The target is a winged helix-turn-helix domain-containing protein from Acinetobacter.

Target sequence: MSNLMNPAHIEIFKRFMAVIKAVNSLRVATRSEINKIALPNLSSRSAQRYLSELVDEGYLRYIGNPRSEYRYFITDKARELFQSLLKSGGNDA

Starting antibody Fv, with heavy (HC) and light (LC) chains each numbered sequentially: VH: EVQLVESGGGLVQPGRSLRLSCTTSGFTFRKSTSSWFRQAPGKGLEWVGFIRDKTKNYTAEYAAFVKGRFTISRDDSRSIAYLQMTSLKPEDTAVYYCSRGSQNDLSAVYWGQGTLVTVSS VL: DILMTQTPLSLSVTPGQPASISCKSSQSLLRFNRYNPLYWYLQKPGQSPQLLIYEAEFRYSGVPERFSGSGSGTDFTLKIRRVEAEDVGVYYCMQSLQPPYTFGQGTKVEIK

Folding the sequences together gives this model.
Amino acid sequence: MSNLMNPAHIEIFKRFMAVIKAVNSLRVATRSEINKIALPNLSSRSAQRYLSELVDEGYLRYIGNPRSEYRYFITDKARELFQSLLKSGGNDA
Amino acid sequence: EVQLVESGGGLVQPGRSLRLSCTTSGFTFRKSTSSWFRQAPGKGLEWVGFIRDKTKNYTAEYAAFVKGRFTISRDDSRSIAYLQMTSLKPEDTAVYYCSRGSQNDLSAVYWGQGTLVTVSS
Amino acid sequence: DILMTQTPLSLSVTPGQPASISCKSSQSLLRFNRYNPLYWYLQKPGQSPQLLIYEAEFRYSGVPERFSGSGSGTDFTLKIRRVEAEDVGVYYCMQSLQPPYTFGQGTKVEIK
Repeated sequence: MSNLMNPAHIEIFKRFMAVIKAVNSLRVATRSEINKIALPNLSSRSAQRYLSELVDEGYLRYIGNPRSEYRYFITDKARELFQSLLKSGGNDA
Repeated sequence: EVQLVESGGGLVQPGRSLRLSCTTSGFTFRKSTSSWFRQAPGKGLEWVGFIRDKTKNYTAEYAAFVKGRFTISRDDSRSIAYLQMTSLKPEDTAVYYCSRGSQNDLSAVYWGQGTLVTVSS
Repeated sequence: DILMTQTPLSLSVTPGQPASISCKSSQSLLRFNRYNPLYWYLQKPGQSPQLLIYEAEFRYSGVPERFSGSGSGTDFTLKIRRVEAEDVGVYYCMQSLQPPYTFGQGTKVEIK
């Protein structure tokens, strides 16, 4: 932990939150949808790489095959970490 | 292409043991849950059990009818899953399917073609 | 254990006509007020199961648009808008909310 409020770390966190919020809002989201909503400044390849990293860290899961666009969902890990921010409607309990 | 191929089925006598293998290829499945299902001739699908990946400590769950007779294992370096069956009974006669989900997913998305196990009495 | 009940168990359909299959769970499958881990499979004669619908409502890649899934909680439906000859086989719903994962009894769809 070098800097508590390093600006680059804040932007990385904002990007993460934007992706999780987008996928949660859509319930099931493609890379193209996530790219448009949460990663507008990333190329298609960069967005794919970033989503792969989130899958590797356990925040996303997906369904699909290598020949088609994956469909992404948030995981329990993501939901538990961001319970209050991801709440929609009144009945999450 | 994602491919799953079950092997090791055949005719066995009651009380004997048999090990089924599920070889996968295509996308990397080392972080997926590996599942086994079965289907007796003319009957419906039945979940046998699964084994989670390393990030979930290889936790396994089994259907009640297994009662300690079956063990699921995996070799992530070779992308192979195993179903070790012991104390086989005639009611274990079925086509056995392996299945896997995508990374972090618990569903049964990819299915093999199945291997027939016949336990004759 | 979550019991999955399919109705009907058998369905004979004239080609081009709609078909509807019900799947009911003994307890709610709704997770985080967002997800229903309910899956529909088709097993064509002599084949392994293939995924049609995931999370109750989403078509898997390559599945024709005539297939649709709906429902939440305990009541789920698979609809085929216009049945075609290649749609014959046995349809299963499955829940993956919790082990043991359980299937409905299956619905055999035949062309009349």

All structures and binding effects here are model predictions, not experimental findings.

How does predicted affinity change with LC R31V? In the starting design, our first incumbent, this CDR-L1 arginine forms a salt bridge with target Asp76.

Result: Predicted affinity falls sharply, and the variant cannot be placed on the target with confidence. Valine cannot pair with an acid, which may explain the loss.

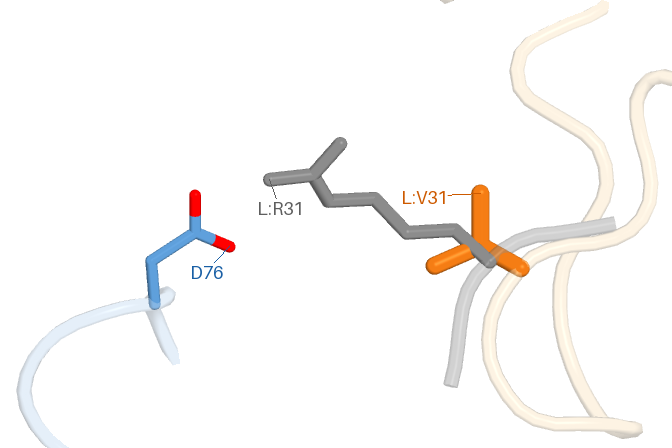
LC R31V laid onto the earlier design's pose near Asp76, with the old side chain gray, the new one orange and target residues blue. Each close-up shows one of several predicted models, with close polar atoms joined by dashes; some don't hold up in repeat predictions, and the text doesn't count them.

Do HC F27Y, LC Y35I and LC S61G together compromise predicted binding? HC Phe27 grazes target Tyr62 and Tyr70, LC Tyr35 rests against target Arg27, Phe73 and Ile74, and LC Ser61 hydrogen-bonds to target Ser68.

Result: No, predicted binding is intact, and the incumbent stays. HC Tyr27 makes no lasting contact, LC Ile35 keeps target Arg27 and Phe73, and the LC Gly61 backbone bonds to target Asn65. The individual effects cannot be separated.

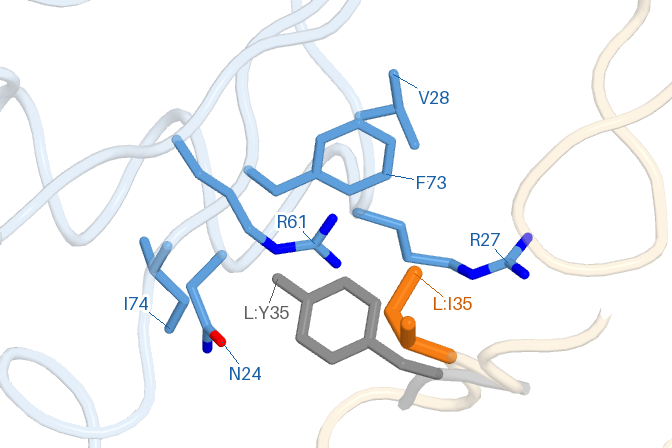
LC Y35I with target Arg27, Phe73 and Ile74.

Would HC D105N help or hurt the modelled interaction? This CDR-H3 aspartate pairs with Arg61 and touches Ile63, both on a target strand.

Result: Hurt, badly: the prediction yields no reliable pose, and the variant is dropped. Asparagine is nearly the same size but neutral, so the charge probably matters.

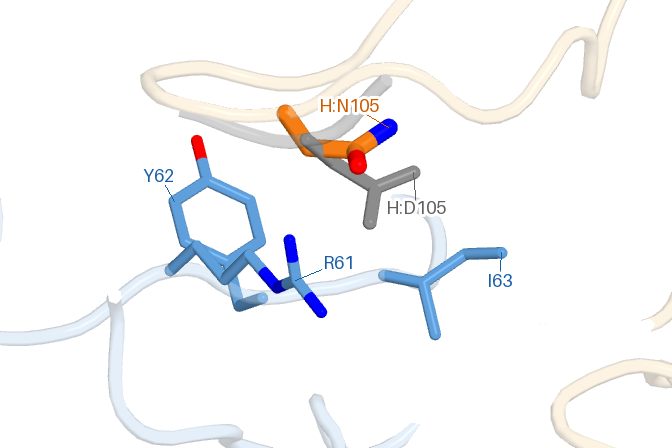
HC D105N with target Arg61 and Ile63.

Is LC Y54L predicted to bind better than the incumbent? This framework tyrosine lies against target Val28, Ile63, Arg71 and Phe73.

Result: No, it is a poorer predicted binder and is set aside. Leucine reaches only Ile63 and Phe73, while HC Asp105 and HC Val109 lose touch with Ile63. A broad ring probably fills this largely hydrophobic patch better.

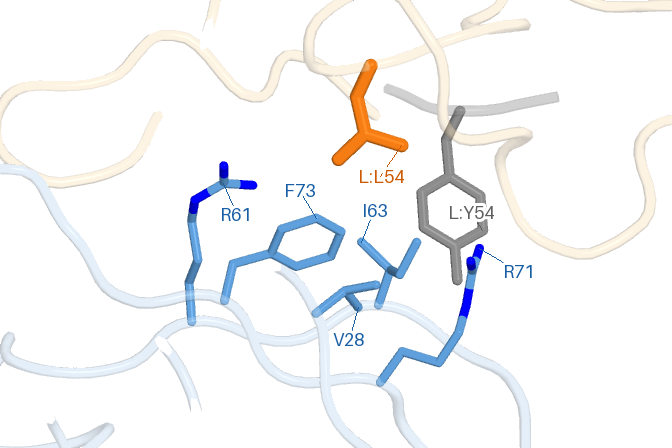
LC Y54L with target Val28, Ile63, Arg71 and Phe73.

What happens to predicted affinity with LC F32V? This CDR-L1 phenylalanine leans on Asp76 and Arg79 in a target helix, and its backbone hydrogen-bonds to Arg79.

Result: Predicted affinity rises, making this the incumbent. Valine touches both residues plus Glu80, and its backbone now bonds to Asp76. LC Asn33 also gains a bond to the target Ile74 backbone. The smaller side chain may let the loop settle against the helix, although LC Arg31 now sits near the like-charged target Arg61.

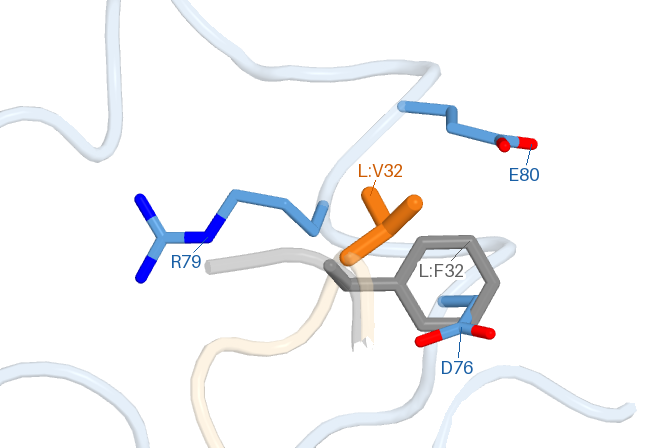
LC F32V with target Asp76, Arg79 and Glu80, the old binder laid onto the new pose.

Does LC N33S weaken predicted binding? The asparagine contacts target Ile74, Thr75 and Asp76, bonding to the Ile74 backbone and, through its own backbone, to Asp76.

Result: It doesn't; it strengthens predicted binding and is carried forward. Serine gives up the Ile74 bond but holds Asp76 through both side chain and backbone. A short hydroxyl seems well suited to this acid.

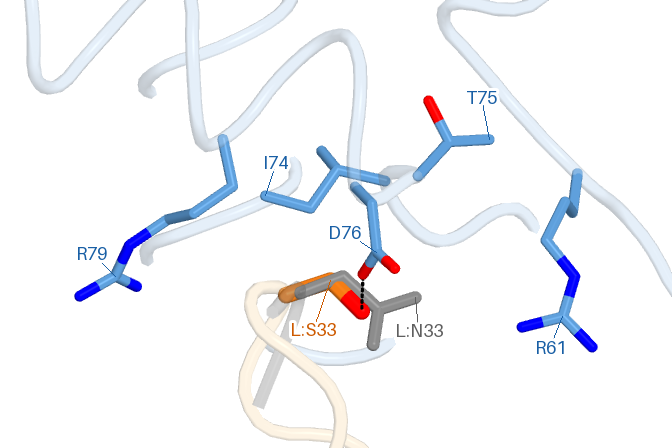
LC N33S with target Ile74, Thr75 and Asp76.

Would LC R34G help or hurt in the model? This arginine's backbone bonds to target Arg27, while it lies against the similarly charged target Arg79.

Result: Neither, really, so arginine stays. Glycine only brushes Arg27. Lost packing and relieved repulsion may cancel.

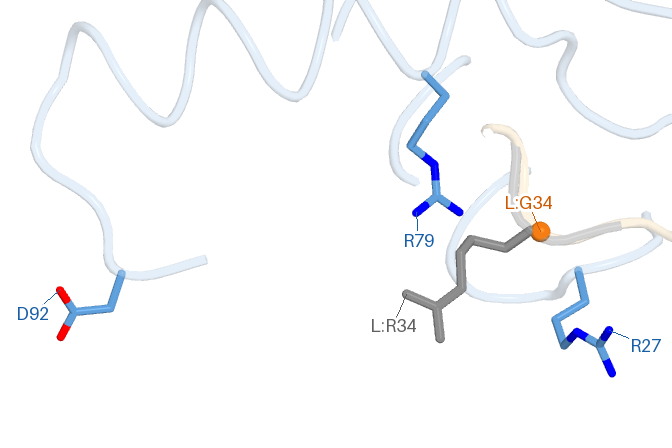
LC R34G with target Arg27 and Arg79.

Does LC P99T make a better predicted binder? This CDR-L3 proline has no consistent contact with the target.

Result: No, the two are predicted to be on par, and proline remains. Threonine makes no lasting contact either.

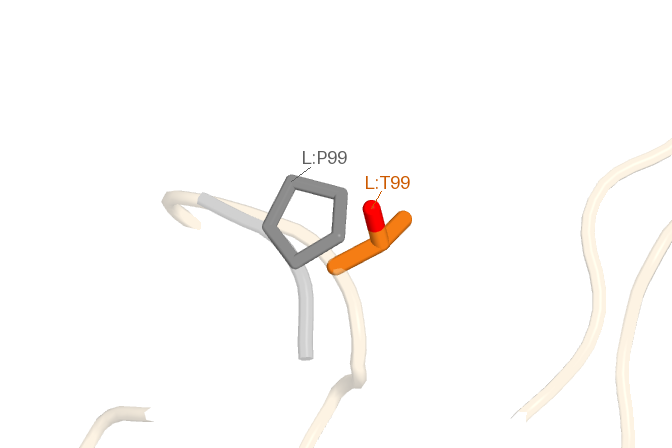
LC P99T, with no target residue close enough to draw.

How does predicted affinity respond to LC E57S? This CDR-L2 glutamate forms a salt bridge with Arg27 in a target loop.

Result: Predicted affinity holds steady, and the incumbent stands. Serine loses the bridge without replacing it. Perhaps water competes well for these charges, leaving the pair worth little.

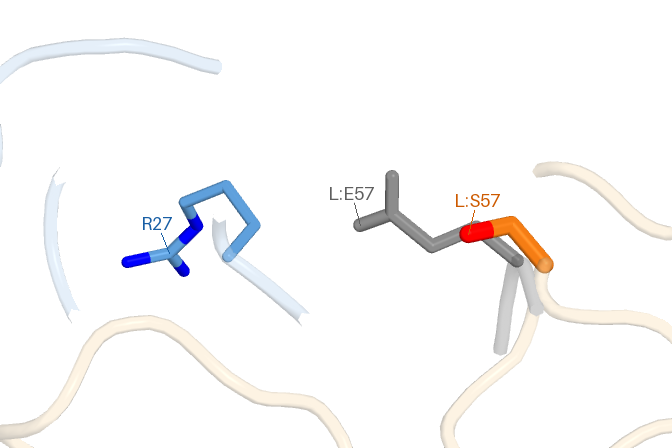
LC E57S with target Arg27.

Does HC S34M compromise predicted binding? This CDR-H1 serine does not regularly touch the target.

Result: No, predicted binding is intact, but the substitution is not kept. Methionine likewise finds no partner on the target.

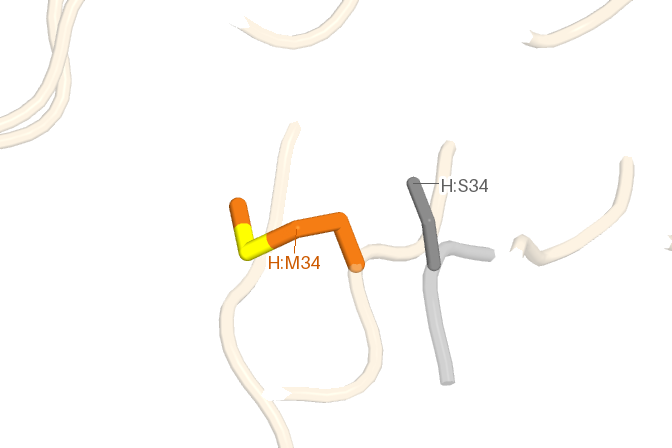
HC S34M, with no target residue within drawing range.

Would HC L106P, LC P37G and LC Y101L together help or hurt the modelled interaction? These positions lie in CDR-H3, CDR-L1 and CDR-L3, respectively, and none holds a steady target contact.

Result: Help, in the prediction, and all three enter the incumbent. The new residues also lack steady contacts. Elsewhere, LC Tyr54 gains packing against target Phe73, and HC Asn104 loses a bond to the target Val55 backbone. These shifts hardly explain the gain; altered loop shape might, but no single substitution can be credited.

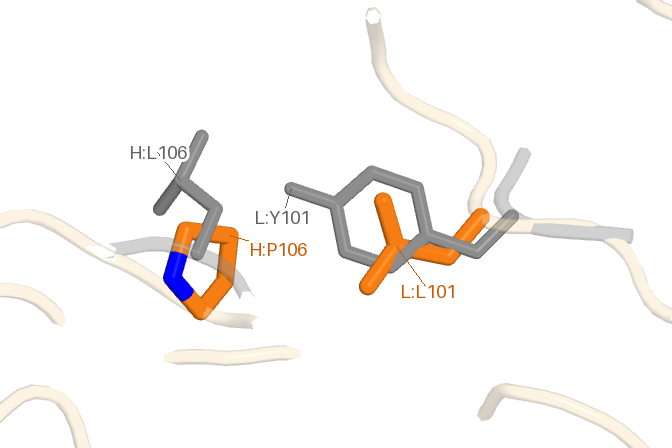
HC L106P and LC Y101L, with no target residue near enough to show.

Is HC A108P expected to outperform the incumbent? This CDR-H3 alanine makes no persistent target contact.

Result: No, predicted binding is on par, and alanine stays. Proline adds no contact, and the loop apparently tolerates its rigidity.

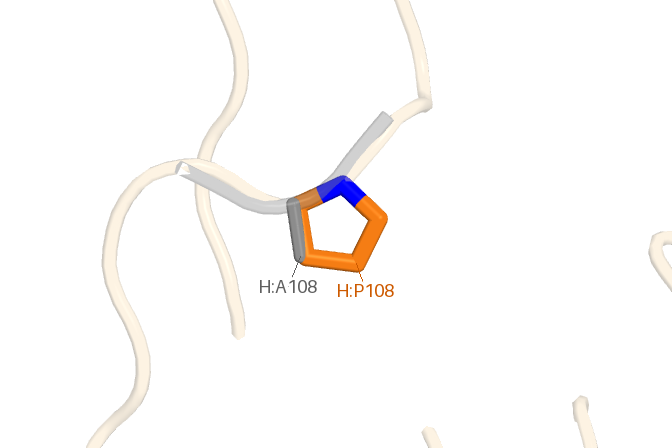
HC A108P, with no target residue in drawing range.

What does LC V32F do to predicted affinity? The valine sits against target Asp76, Arg79 and Glu80, with its backbone bonded to Asp76.

Result: Predicted affinity falls steeply, so valine is retained. Phenylalanine touches the same three residues, but both it and LC Ser33 lack the backbone bonds to Asp76. In line with the earlier F32V variant, the ring's bulk probably keeps the loop from seating closely.

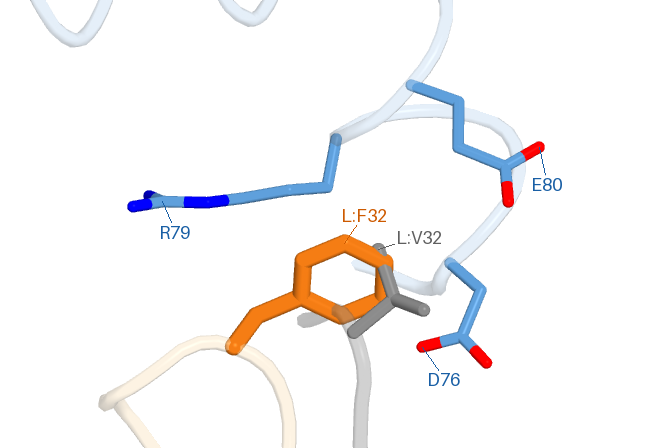
LC V32F with target Asp76, Arg79 and Glu80.

Does LC F58Y impair predicted binding? This CDR-L2 phenylalanine covers target Arg27 and Val28.

Result: No, predicted binding is intact, and the incumbent is unchanged. Tyrosine keeps only Val28, and LC Glu57 loses its bridge to Arg27, again suggesting that this pair is dispensable.

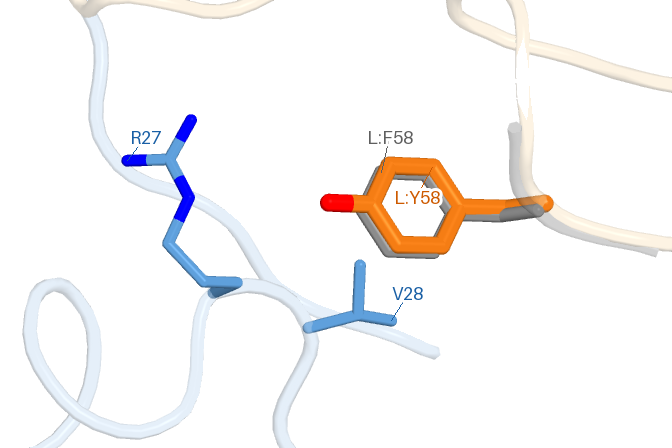
LC F58Y with target Arg27 and Val28.

Would LC Y60F help or hurt in the model? This CDR-L2 tyrosine rests on target Ile63 and Gly64.

Result: Neither, really, and tyrosine stays. Phenylalanine just skims Gly64, so the hydroxyl and the fuller packing appear to contribute little.

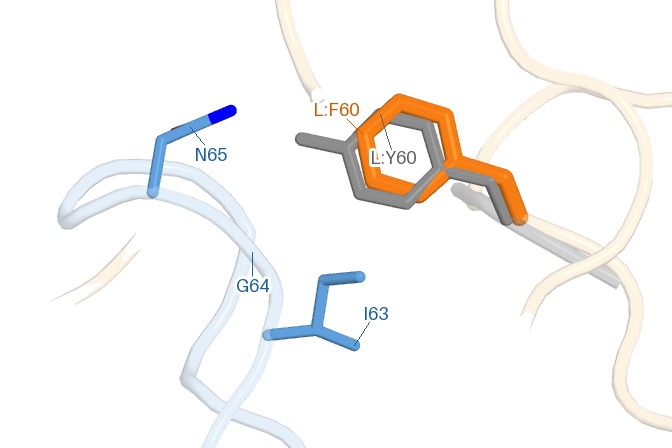
LC Y60F with target Ile63 and Gly64.

Is HC Y110F a better predicted binder than the incumbent? This CDR-H3 tyrosine both touches and hydrogen-bonds to Asn65 in a target loop.

Result: No, they are on par in the prediction, and the variant is not adopted. Phenylalanine keeps the packing without the bond, which is therefore probably minor.

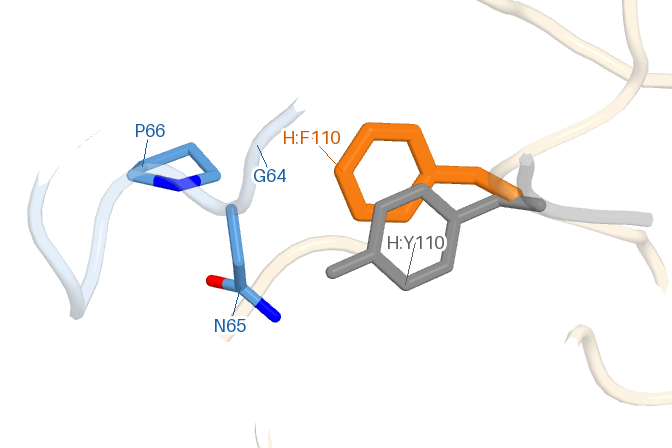
HC Y110F with target Asn65.

The best design combines LC F32V, N33S, P37G and Y101L with HC L106P. It is predicted to bind far better than the start, with a confidently modelled interface.

Final sequences: VH: EVQLVESGGGLVQPGRSLRLSCTTSGFTFRKSTSSWFRQAPGKGLEWVGFIRDKTKNYTAEYAAFVKGRFTISRDDSRSIAYLQMTSLKPEDTAVYYCSRGSQNDPSAVYWGQGTLVTVSS VL: DILMTQTPLSLSVTPGQPASISCKSSQSLLRVSRYNGLYWYLQKPGQSPQLLIYEAEFRYSGVPERFSGSGSGTDFTLKIRRVEAEDVGVYYCMQSLQPPLTFGQGTKVEIK

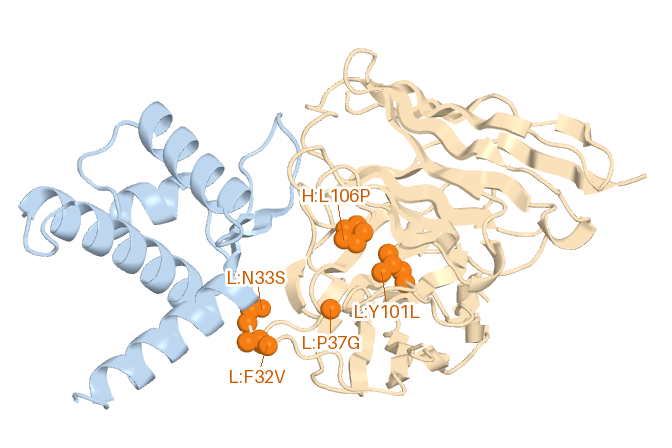
The final complex, with the target pale blue, the binder pale orange and side chains that differ from the start as orange spheres.

The predictions favor an acid at HC 105 facing target Arg61, and an aromatic ring at LC 54 over target Ile63 and Phe73. Around target Asp76, they favor a compact valine at LC 32 and a serine at LC 33, which allow close hydrogen bonding. HC Lys31, Ser102 and Gln103 also engage target Asp56 and Tyr62, though their importance is untested. The salt bridge to target Arg27 and the hydroxyls of LC Tyr60 and HC Tyr110 each look optional.

The predictions argue against neutralizing HC Asp105, shrinking LC Tyr54 to leucine or placing a bulky ring at LC 32. They also favor keeping LC Arg31, although its bridge to target Asp76 is absent from the final model, leaving its role uncertain.